# Editing a minibinder against a bacterial DUF86 protein

We begin at a histidine on a target helix, where an asparagine, an aspartate and a phenylalanine from the binder converge. The target is a bacterial DUF86 domain-containing protein, and the binder is a helical minibinder of 73 residues. Every structure and every effect on binding that we discuss is computed, not measured.

Target: MIAATPIRERLLEIEANARLLAELRATPVEAFVREPKVYKLAERCFQVAIECMIDVADHLIAERGWPRPESGHEALRTLGAQGVLPLSFAERIAPMAGLRNLLVHGYMAIDRRKLHSHLSRVEDFREFIRHVEAYLAASP

Starting binder: MNEIKDKIAKNYGKFAKKHRGGDIEEAEMRADVNLYDLYTSPKFRERELESFTEEEREEIVRLVEEFFELLRQ

This is the structural model for those sequences.
Amino acid sequence: MIAATPIRERLLEIEANARLLAELRATPVEAFVREPKVYKLAERCFQVAIECMIDVADHLIAERGWPRPESGHEALRTLGAQGVLPLSFAERIAPMAGLRNLLVHGYMAIDRRKLHSHLSRVEDFREFIRHVEAYLAASP
Amino acid sequence: MNEIKDKIAKNYGKFAKKHRGGDIEEAEMRADVNLYDLYTSPKFRERELESFTEEEREEIVRLVEEFFELLRQ
Repeated sequence: MIAATPIRERLLEIEANARLLAELRATPVEAFVREPKVYKLAERCFQVAIECMIDVADHLIAERGWPRPESGHEALRTLGAQGVLPLSFAERIAPMAGLRNLLVHGYMAIDRRKLHSHLSRVEDFREFIRHVEAYLAASP
Repeated sequence: MNEIKDKIAKNYGKFAKKHRGGDIEEAEMRADVNLYDLYTSPKFRERELESFTEEEREEIVRLVEEFFELLRQ
């Protein structure tokens, strides 16, 4: 039996931040790169959403006794290897752990135009939520 | 500064497509988001660049180190 309440709380946080990112996606790139209130909000929303995805992965890994990951990249890939996520999807989203590390530790290296381009990936957060919810429903 | 980042992305994309196939633009994006890990984590470097030749690995590492050295100034 997987203790699902902490996971579902994190899924709600992912959704809330994905919703904000979807709103920011309408911002033209030239306005985005000039407006600290916009790009800093996007940075924060990406960071929180990605951290929550990694937290969900860590919880599932711990509950199931799967091999302990050494990075957020490994945590997300493990969900693919264990069938929580499709393999190709897990490989597609694993680099988000790199974006989170860049946002937290390497903020001076952030390219705002590249960050804006990542707004097209909001659907990846929603797809993550759907797969985890389906997994929890199938695994009482 | 942007010139070095662009060079990292282009070289990584080319090498990744050569050895792993796939979409070159996705590979370039991967290099961009993983810049911090490429700079700071020997274990990440080993895994991420595993399929590249020694010369290709050395080129990526050199550029990444150069980029972060410039940021420190």

Each variant is made from, and compared with, the best design so far, which we call the reference.

## p.Tyr36Ser

Tyr36, on binder helix 2, rests against target Asn101, Leu102 and His105. With serine in its place, the modelled interface deteriorates sharply. The binder can no longer be placed with confidence, probably because serine cannot cover the surface that the ring spans.

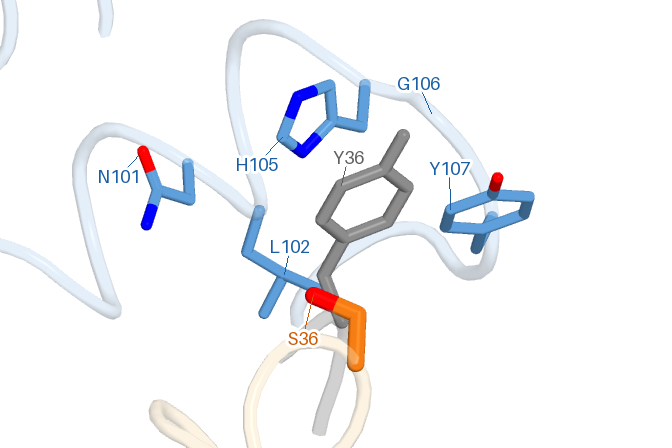
The p.Tyr36Ser edit, with the old side chain gray, the new one orange, and target residues including Asn101, Leu102 and His105 blue. Only one of the repeated predictions is pictured each time, with dashes for its possible hydrogen bonds; only those that persist from model to model count as bonds in the text.

## p.Val33Ile

Val33, also on helix 2, touches target Pro95, Leu99 and His118, and its backbone hydrogen-bonds to that of Leu99. The isoleucine variant is predicted to bind far worse. No reliable pose emerges, which suggests there is little room for an extra carbon where the backbones approach so closely.

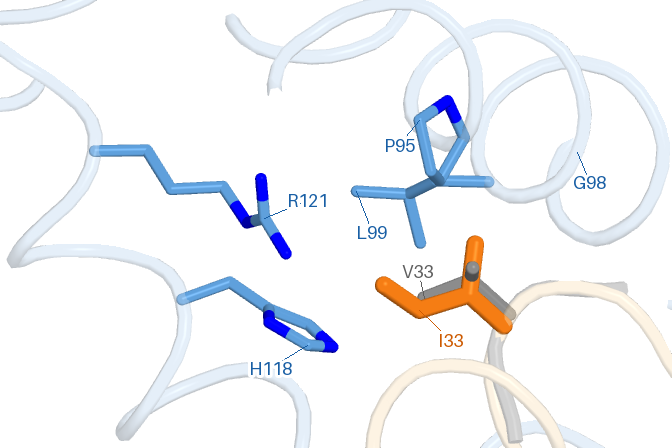
The p.Val33Ile edit beside target Pro95, Leu99 and His118.

## p.Lys5Leu

On helix 1, leucine replaces a lysine that hydrogen-bonds to the backbone of target Ala109. The modelled interface improves, and this variant becomes the reference. Leu5 lies against target Asp111, while binder Tyr36 gains contact with target Gly106. Compact nonpolar packing may be worth more here than a hydrogen bond from a flexible lysine.

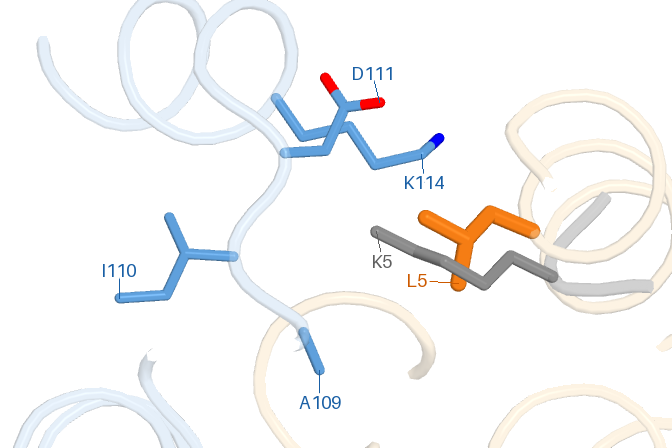
The p.Lys5Leu edit with target Ala109, Asp111 and Lys114.

## p.Arg72Lys

Arg72, near the end of helix 4, has no lasting contact with the target. With lysine there, the design is predicted to bind better, so the edit joins p.Lys5Leu in the reference. Lysine makes no lasting contact either, leaving the gain unexplained.

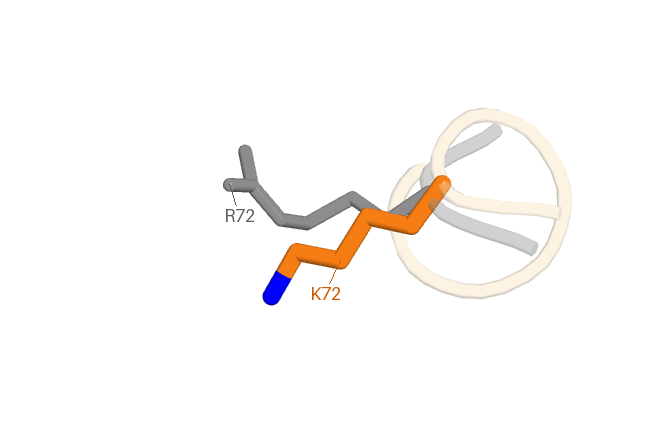
The p.Arg72Lys edit, with no target residue near enough to draw.

## p.Val33Ala

Back on helix 2, alanine replaces the valine that meets target Pro95, Leu99 and His118. The modelled interface improves, and the edit is carried forward. Ala33 gives up His118 but keeps Pro95, Leu99 and the backbone hydrogen bond. Taken with isoleucine, this suggests a tight spot where a smaller side chain lets the helix settle more comfortably.

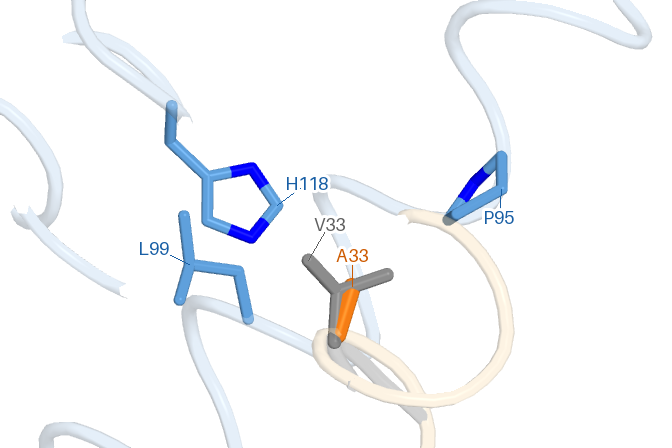
The p.Val33Ala edit facing target Pro95, Leu99 and His118.

## p.Asp37Asn

In the reference, Asp37 on helix 2 touches target Asn101 and hydrogen-bonds to it. Asparagine, nearly the same shape, is predicted to bind much worse. The complex has no dependable pose, perhaps because the site needs the negative charge or the acceptor oxygen that the amide gives up.

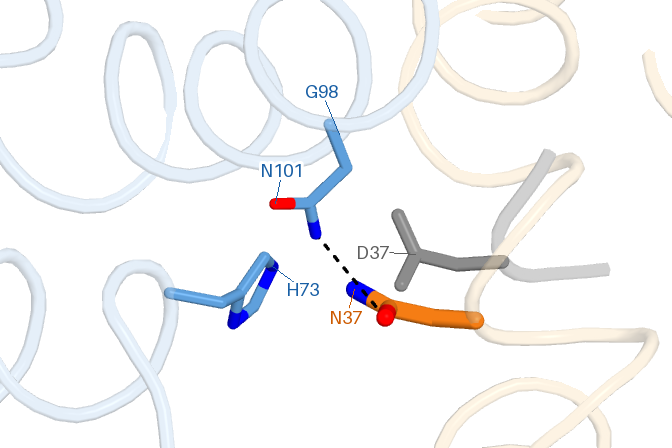
The p.Asp37Asn edit near target His73, Gly98 and Asn101.

## p.Phe44Tyr

This edit adds a hydroxyl to Phe44, the helix 3 ring that leans on target His73. The modelled interface deteriorates greatly. Yet tyrosine still touches His73, and binder Asp37 now does too. The hydroxyl may be awkward to accommodate, but the contacts do not explain the loss.

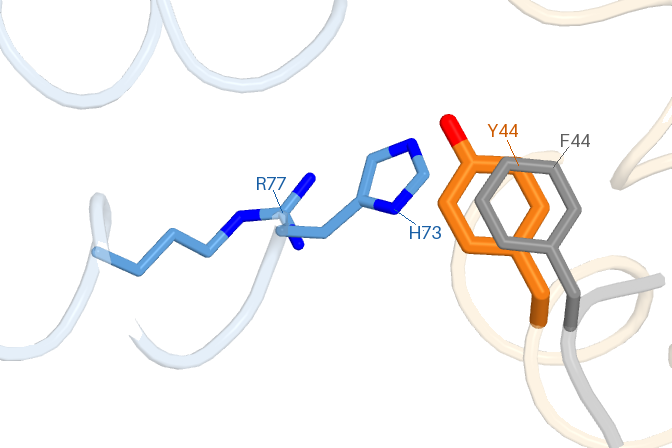
The p.Phe44Tyr edit beside target His73 and Arg77.

## p.Asn34Leu

Asn34, on helix 2, hydrogen-bonds to target His73 and sits against Pro95. Swapping in leucine gives a variant predicted to bind far worse. Its placement is uncertain, plausibly because leucine offers similar bulk but no side-chain hydrogen bond.

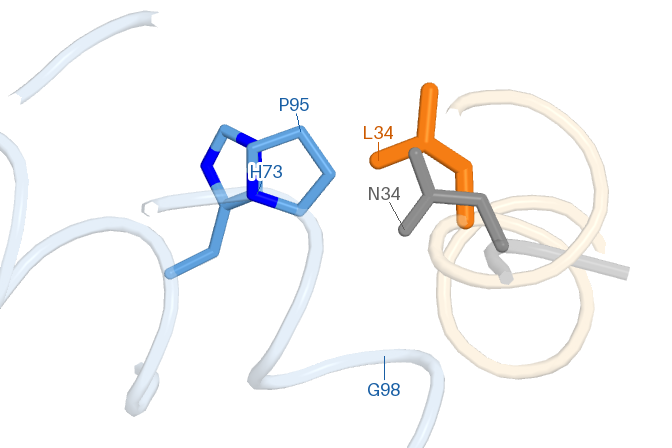
The p.Asn34Leu edit with target His73, Pro95 and Gly98.

## p.Asn34Ser

Serine puts a small polar group where Asn34 meets target His73 and Pro95. The modelled interface deteriorates steeply. Ser34 only grazes Pro95 and seems too short to reach His73. Elsewhere, binder Tyr36 leaves target Gly106, binder Phe68 and Leu71 leave target Ala109, and each picks up target Tyr107.

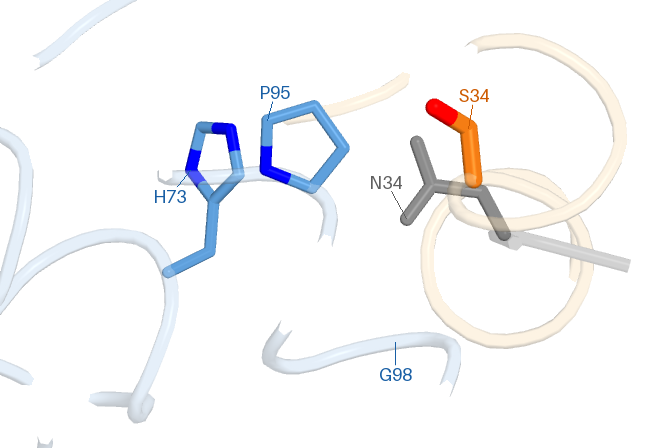
The p.Asn34Ser edit near target His73, Pro95 and Gly98.

## p.Asn34Asp

Aspartate keeps the outline of Asn34, the partner of target His73 and Pro95, while adding a negative charge. This variant is predicted to bind much worse. It finds no convincing pose, so shape alone appears insufficient, and the amide's neutrality or its hydrogen-bond donor may matter.

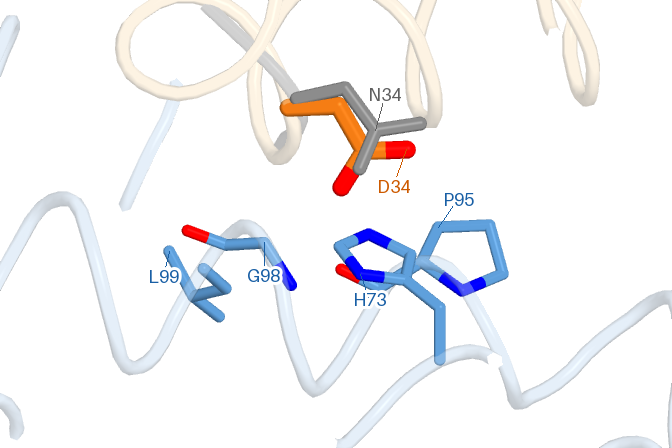
The p.Asn34Asp variant laid onto the reference pose, with target His73, Pro95 and Leu99.

## p.Glu48Tyr

Glu48, on helix 3, only brushes target Arg77. When it becomes tyrosine, the modelled interface deteriorates severely, and no trustworthy pose remains. So faint a contact hardly explains this, though the glutamate may help offset the neighbouring positive charges of target Arg77 and binder Arg30.

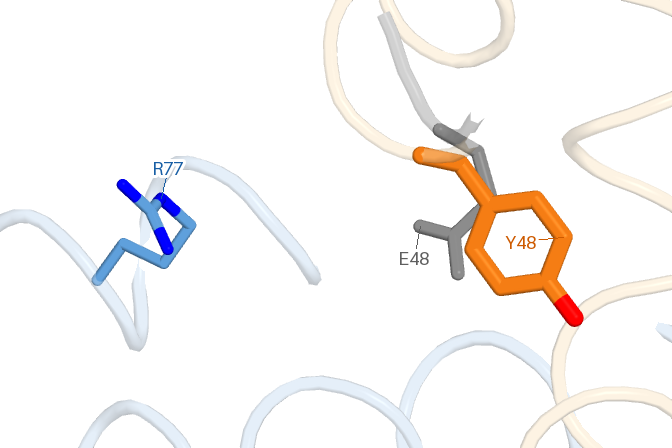
The p.Glu48Tyr edit beside target Arg77.

## p.Asn2Ser

At the start of helix 1, serine replaces an asparagine that just reaches target Asp111. The design is predicted to bind far worse. Ser2 touches Asp111 just as lightly, but distant contacts change. Binder Tyr36 trades target Gly106 for Tyr107 and a hydrogen bond to His105, binder Asp37 shifts its packing from target Asn101 to His73, and binder Phe67 loses target Ala109. The local contacts offer no clear cause.

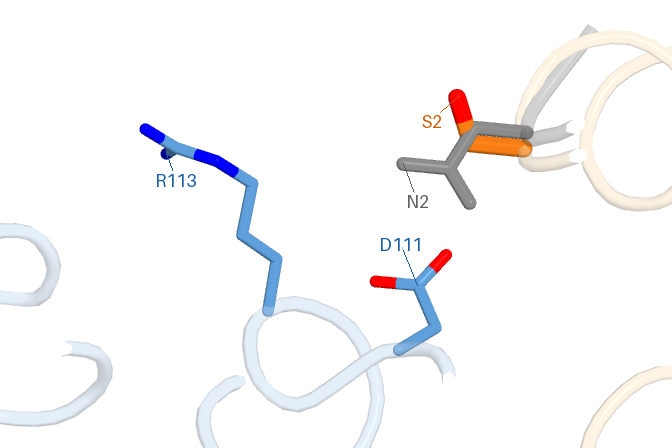
The p.Asn2Ser edit with target Asp111 and Arg113.

## p.Asn34Ile

Here a branched, nonpolar side chain replaces the helix 2 amide that contacts target His73 and Pro95. The modelled interface deteriorates sharply, with no well-defined pose. As with leucine, losing the hydrogen bond is a likely contributor.

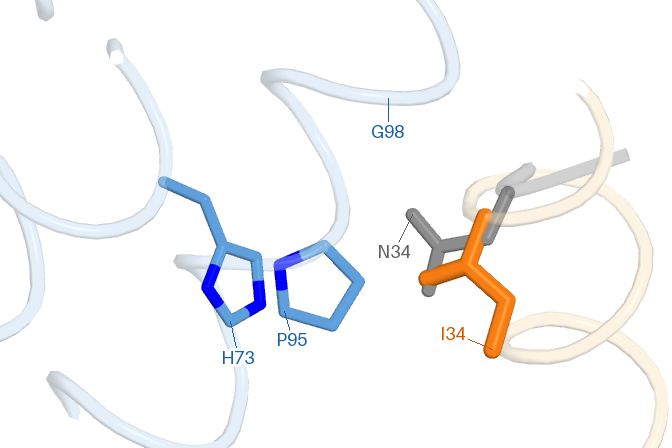
The p.Asn34Ile edit facing target His73, Pro95 and Gly98.

## p.Phe68Asp

Phe68, on helix 4, lies against target Ala109. With aspartate there, the binder is predicted to bind much worse. Asp68 holds no steady contact, and packing is lost between binder Phe67, Tyr36 and Asp37 and target Ala109, Gly106 and Asn101, respectively. Tyr36 instead meets target Tyr107 and Met108, and binder Tyr39 also reaches Met108. The ring probably helps seat this nonpolar edge in a way a small charged group cannot.

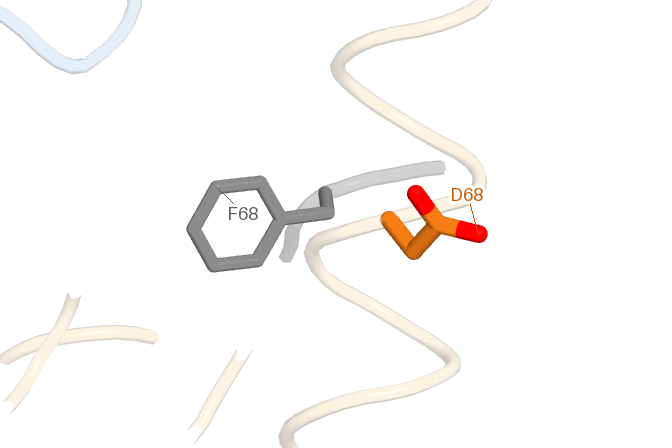
The p.Phe68Asp edit, with the old binder laid onto the new pose and no target residue close enough to draw.

## p.Arg30Glu

Arg30, on helix 2, forms a salt bridge with target Glu91, hydrogen-bonds to its backbone and touches Pro95, but it also sits near the target's positive Arg77. On reversing its charge, the modelled interface deteriorates greatly. The pose becomes unreliable, presumably because facing Glu91 with another acid outweighs any relief near Arg77.

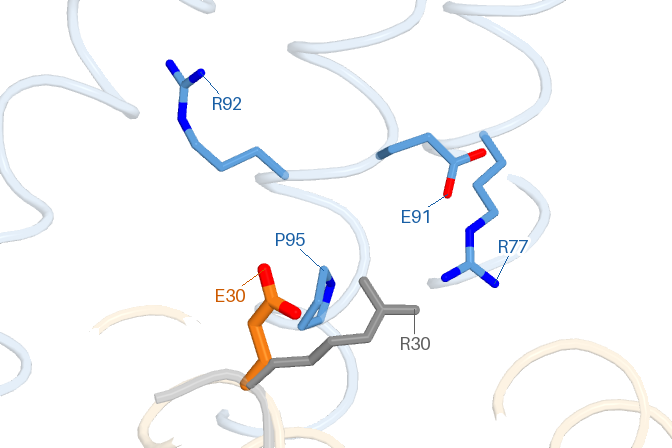
The p.Arg30Glu edit among target Arg77, Glu91 and Pro95.

## p.Asn34Arg

Arginine brings a long, charged hydrogen-bond donor to the spot where Asn34 meets target His73 and Pro95. The variant is predicted to bind far worse and cannot be positioned with confidence. Together, the replacements suggest that this site needs both the size and the neutral polarity of asparagine.

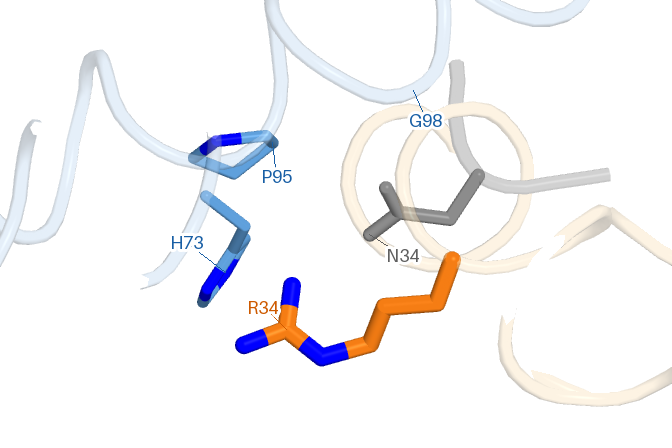
The p.Asn34Arg edit with target His73, Pro95 and Gly98.

## p.Asn2Glu

On helix 1, glutamate replaces Asn2, which lightly touches target Asp111. The modelled interface is essentially unchanged, and the reference stays. Glu2 puts a like charge near Asp111, perhaps tolerated at a mobile chain end, although that does not explain why serine fares so much worse.

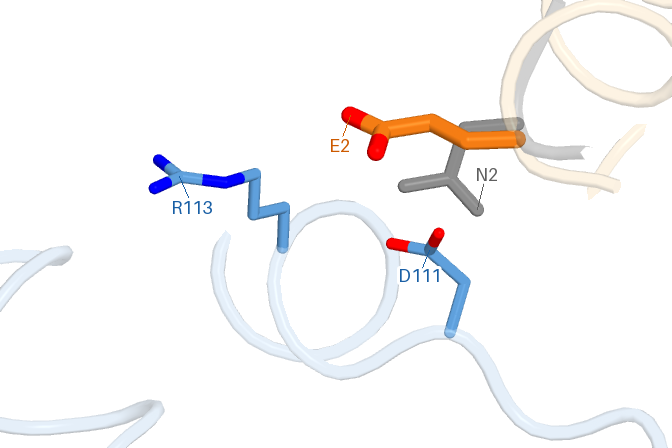
The p.Asn2Glu edit near target Asp111 and Arg113.

## p.Asp6Glu

Asp6, on helix 1, forms a salt bridge with target Lys114, and glutamate keeps the charge while adding a carbon. The result is predicted to bind much worse. No secure pose is found, suggesting that the placement of the charge matters.

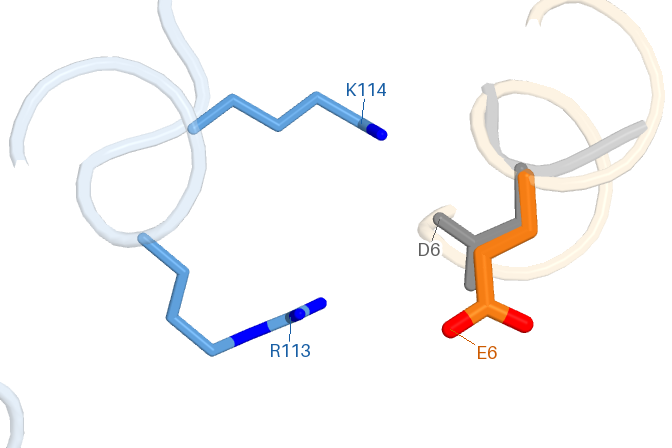
The p.Asp6Glu variant laid onto the reference pose, with target Arg113 and Lys114.

## What this target wants from a binder

The best design carries p.Lys5Leu, p.Val33Ala and p.Arg72Lys. It is predicted to bind far better than the start, with a confidently modelled interface.

Final binder: MNEILDKIAKNYGKFAKKHRGGDIEEAEMRADANLYDLYTSPKFRERELESFTEEEREEIVRLVEEFFELLKQ

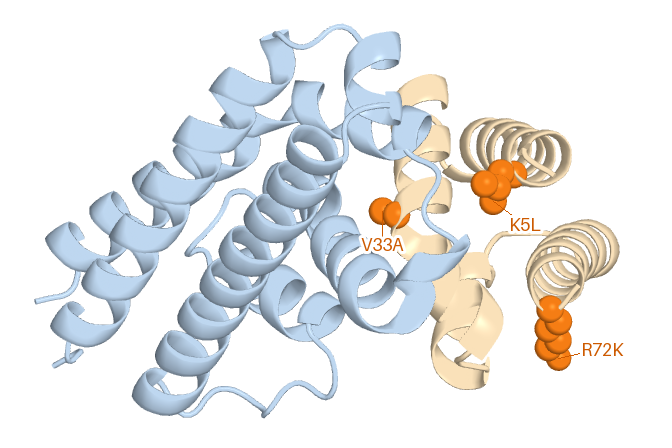
The final complex, with the target pale blue, the binder pale orange, and side chains that differ from the start as orange spheres.

The predictions favor an interface built on binder helix 2. They prefer a small alanine at 33 against target Pro95 and Leu99, asparagine at 34 for His73, a tyrosine ring at 36 across Asn101, Leu102 and His105, and aspartate at 37 for Asn101. Arginine at 30 pairs with target Glu91. Binder Glu26, Asp32 and Lys43 add salt bridges and Met29 adds packing, though no variant tests them.

Around that helix, the models favor leucine at 5 and the short acid at 6 near target Lys114, phenylalanine at 44 against target His73, and phenylalanine at 68, joined by binder Phe67 and Leu71, against target Ala109.

They disfavor extra bulk at 33, every tested replacement at 34, serine at 36 and acids at 30 or 68, along with even conservative swaps at 6, 37 and 44. Positions 2, 48 and 72 make little or no contact with the target, yet edits there can change predicted binding, so the margins of a design deserve checking too.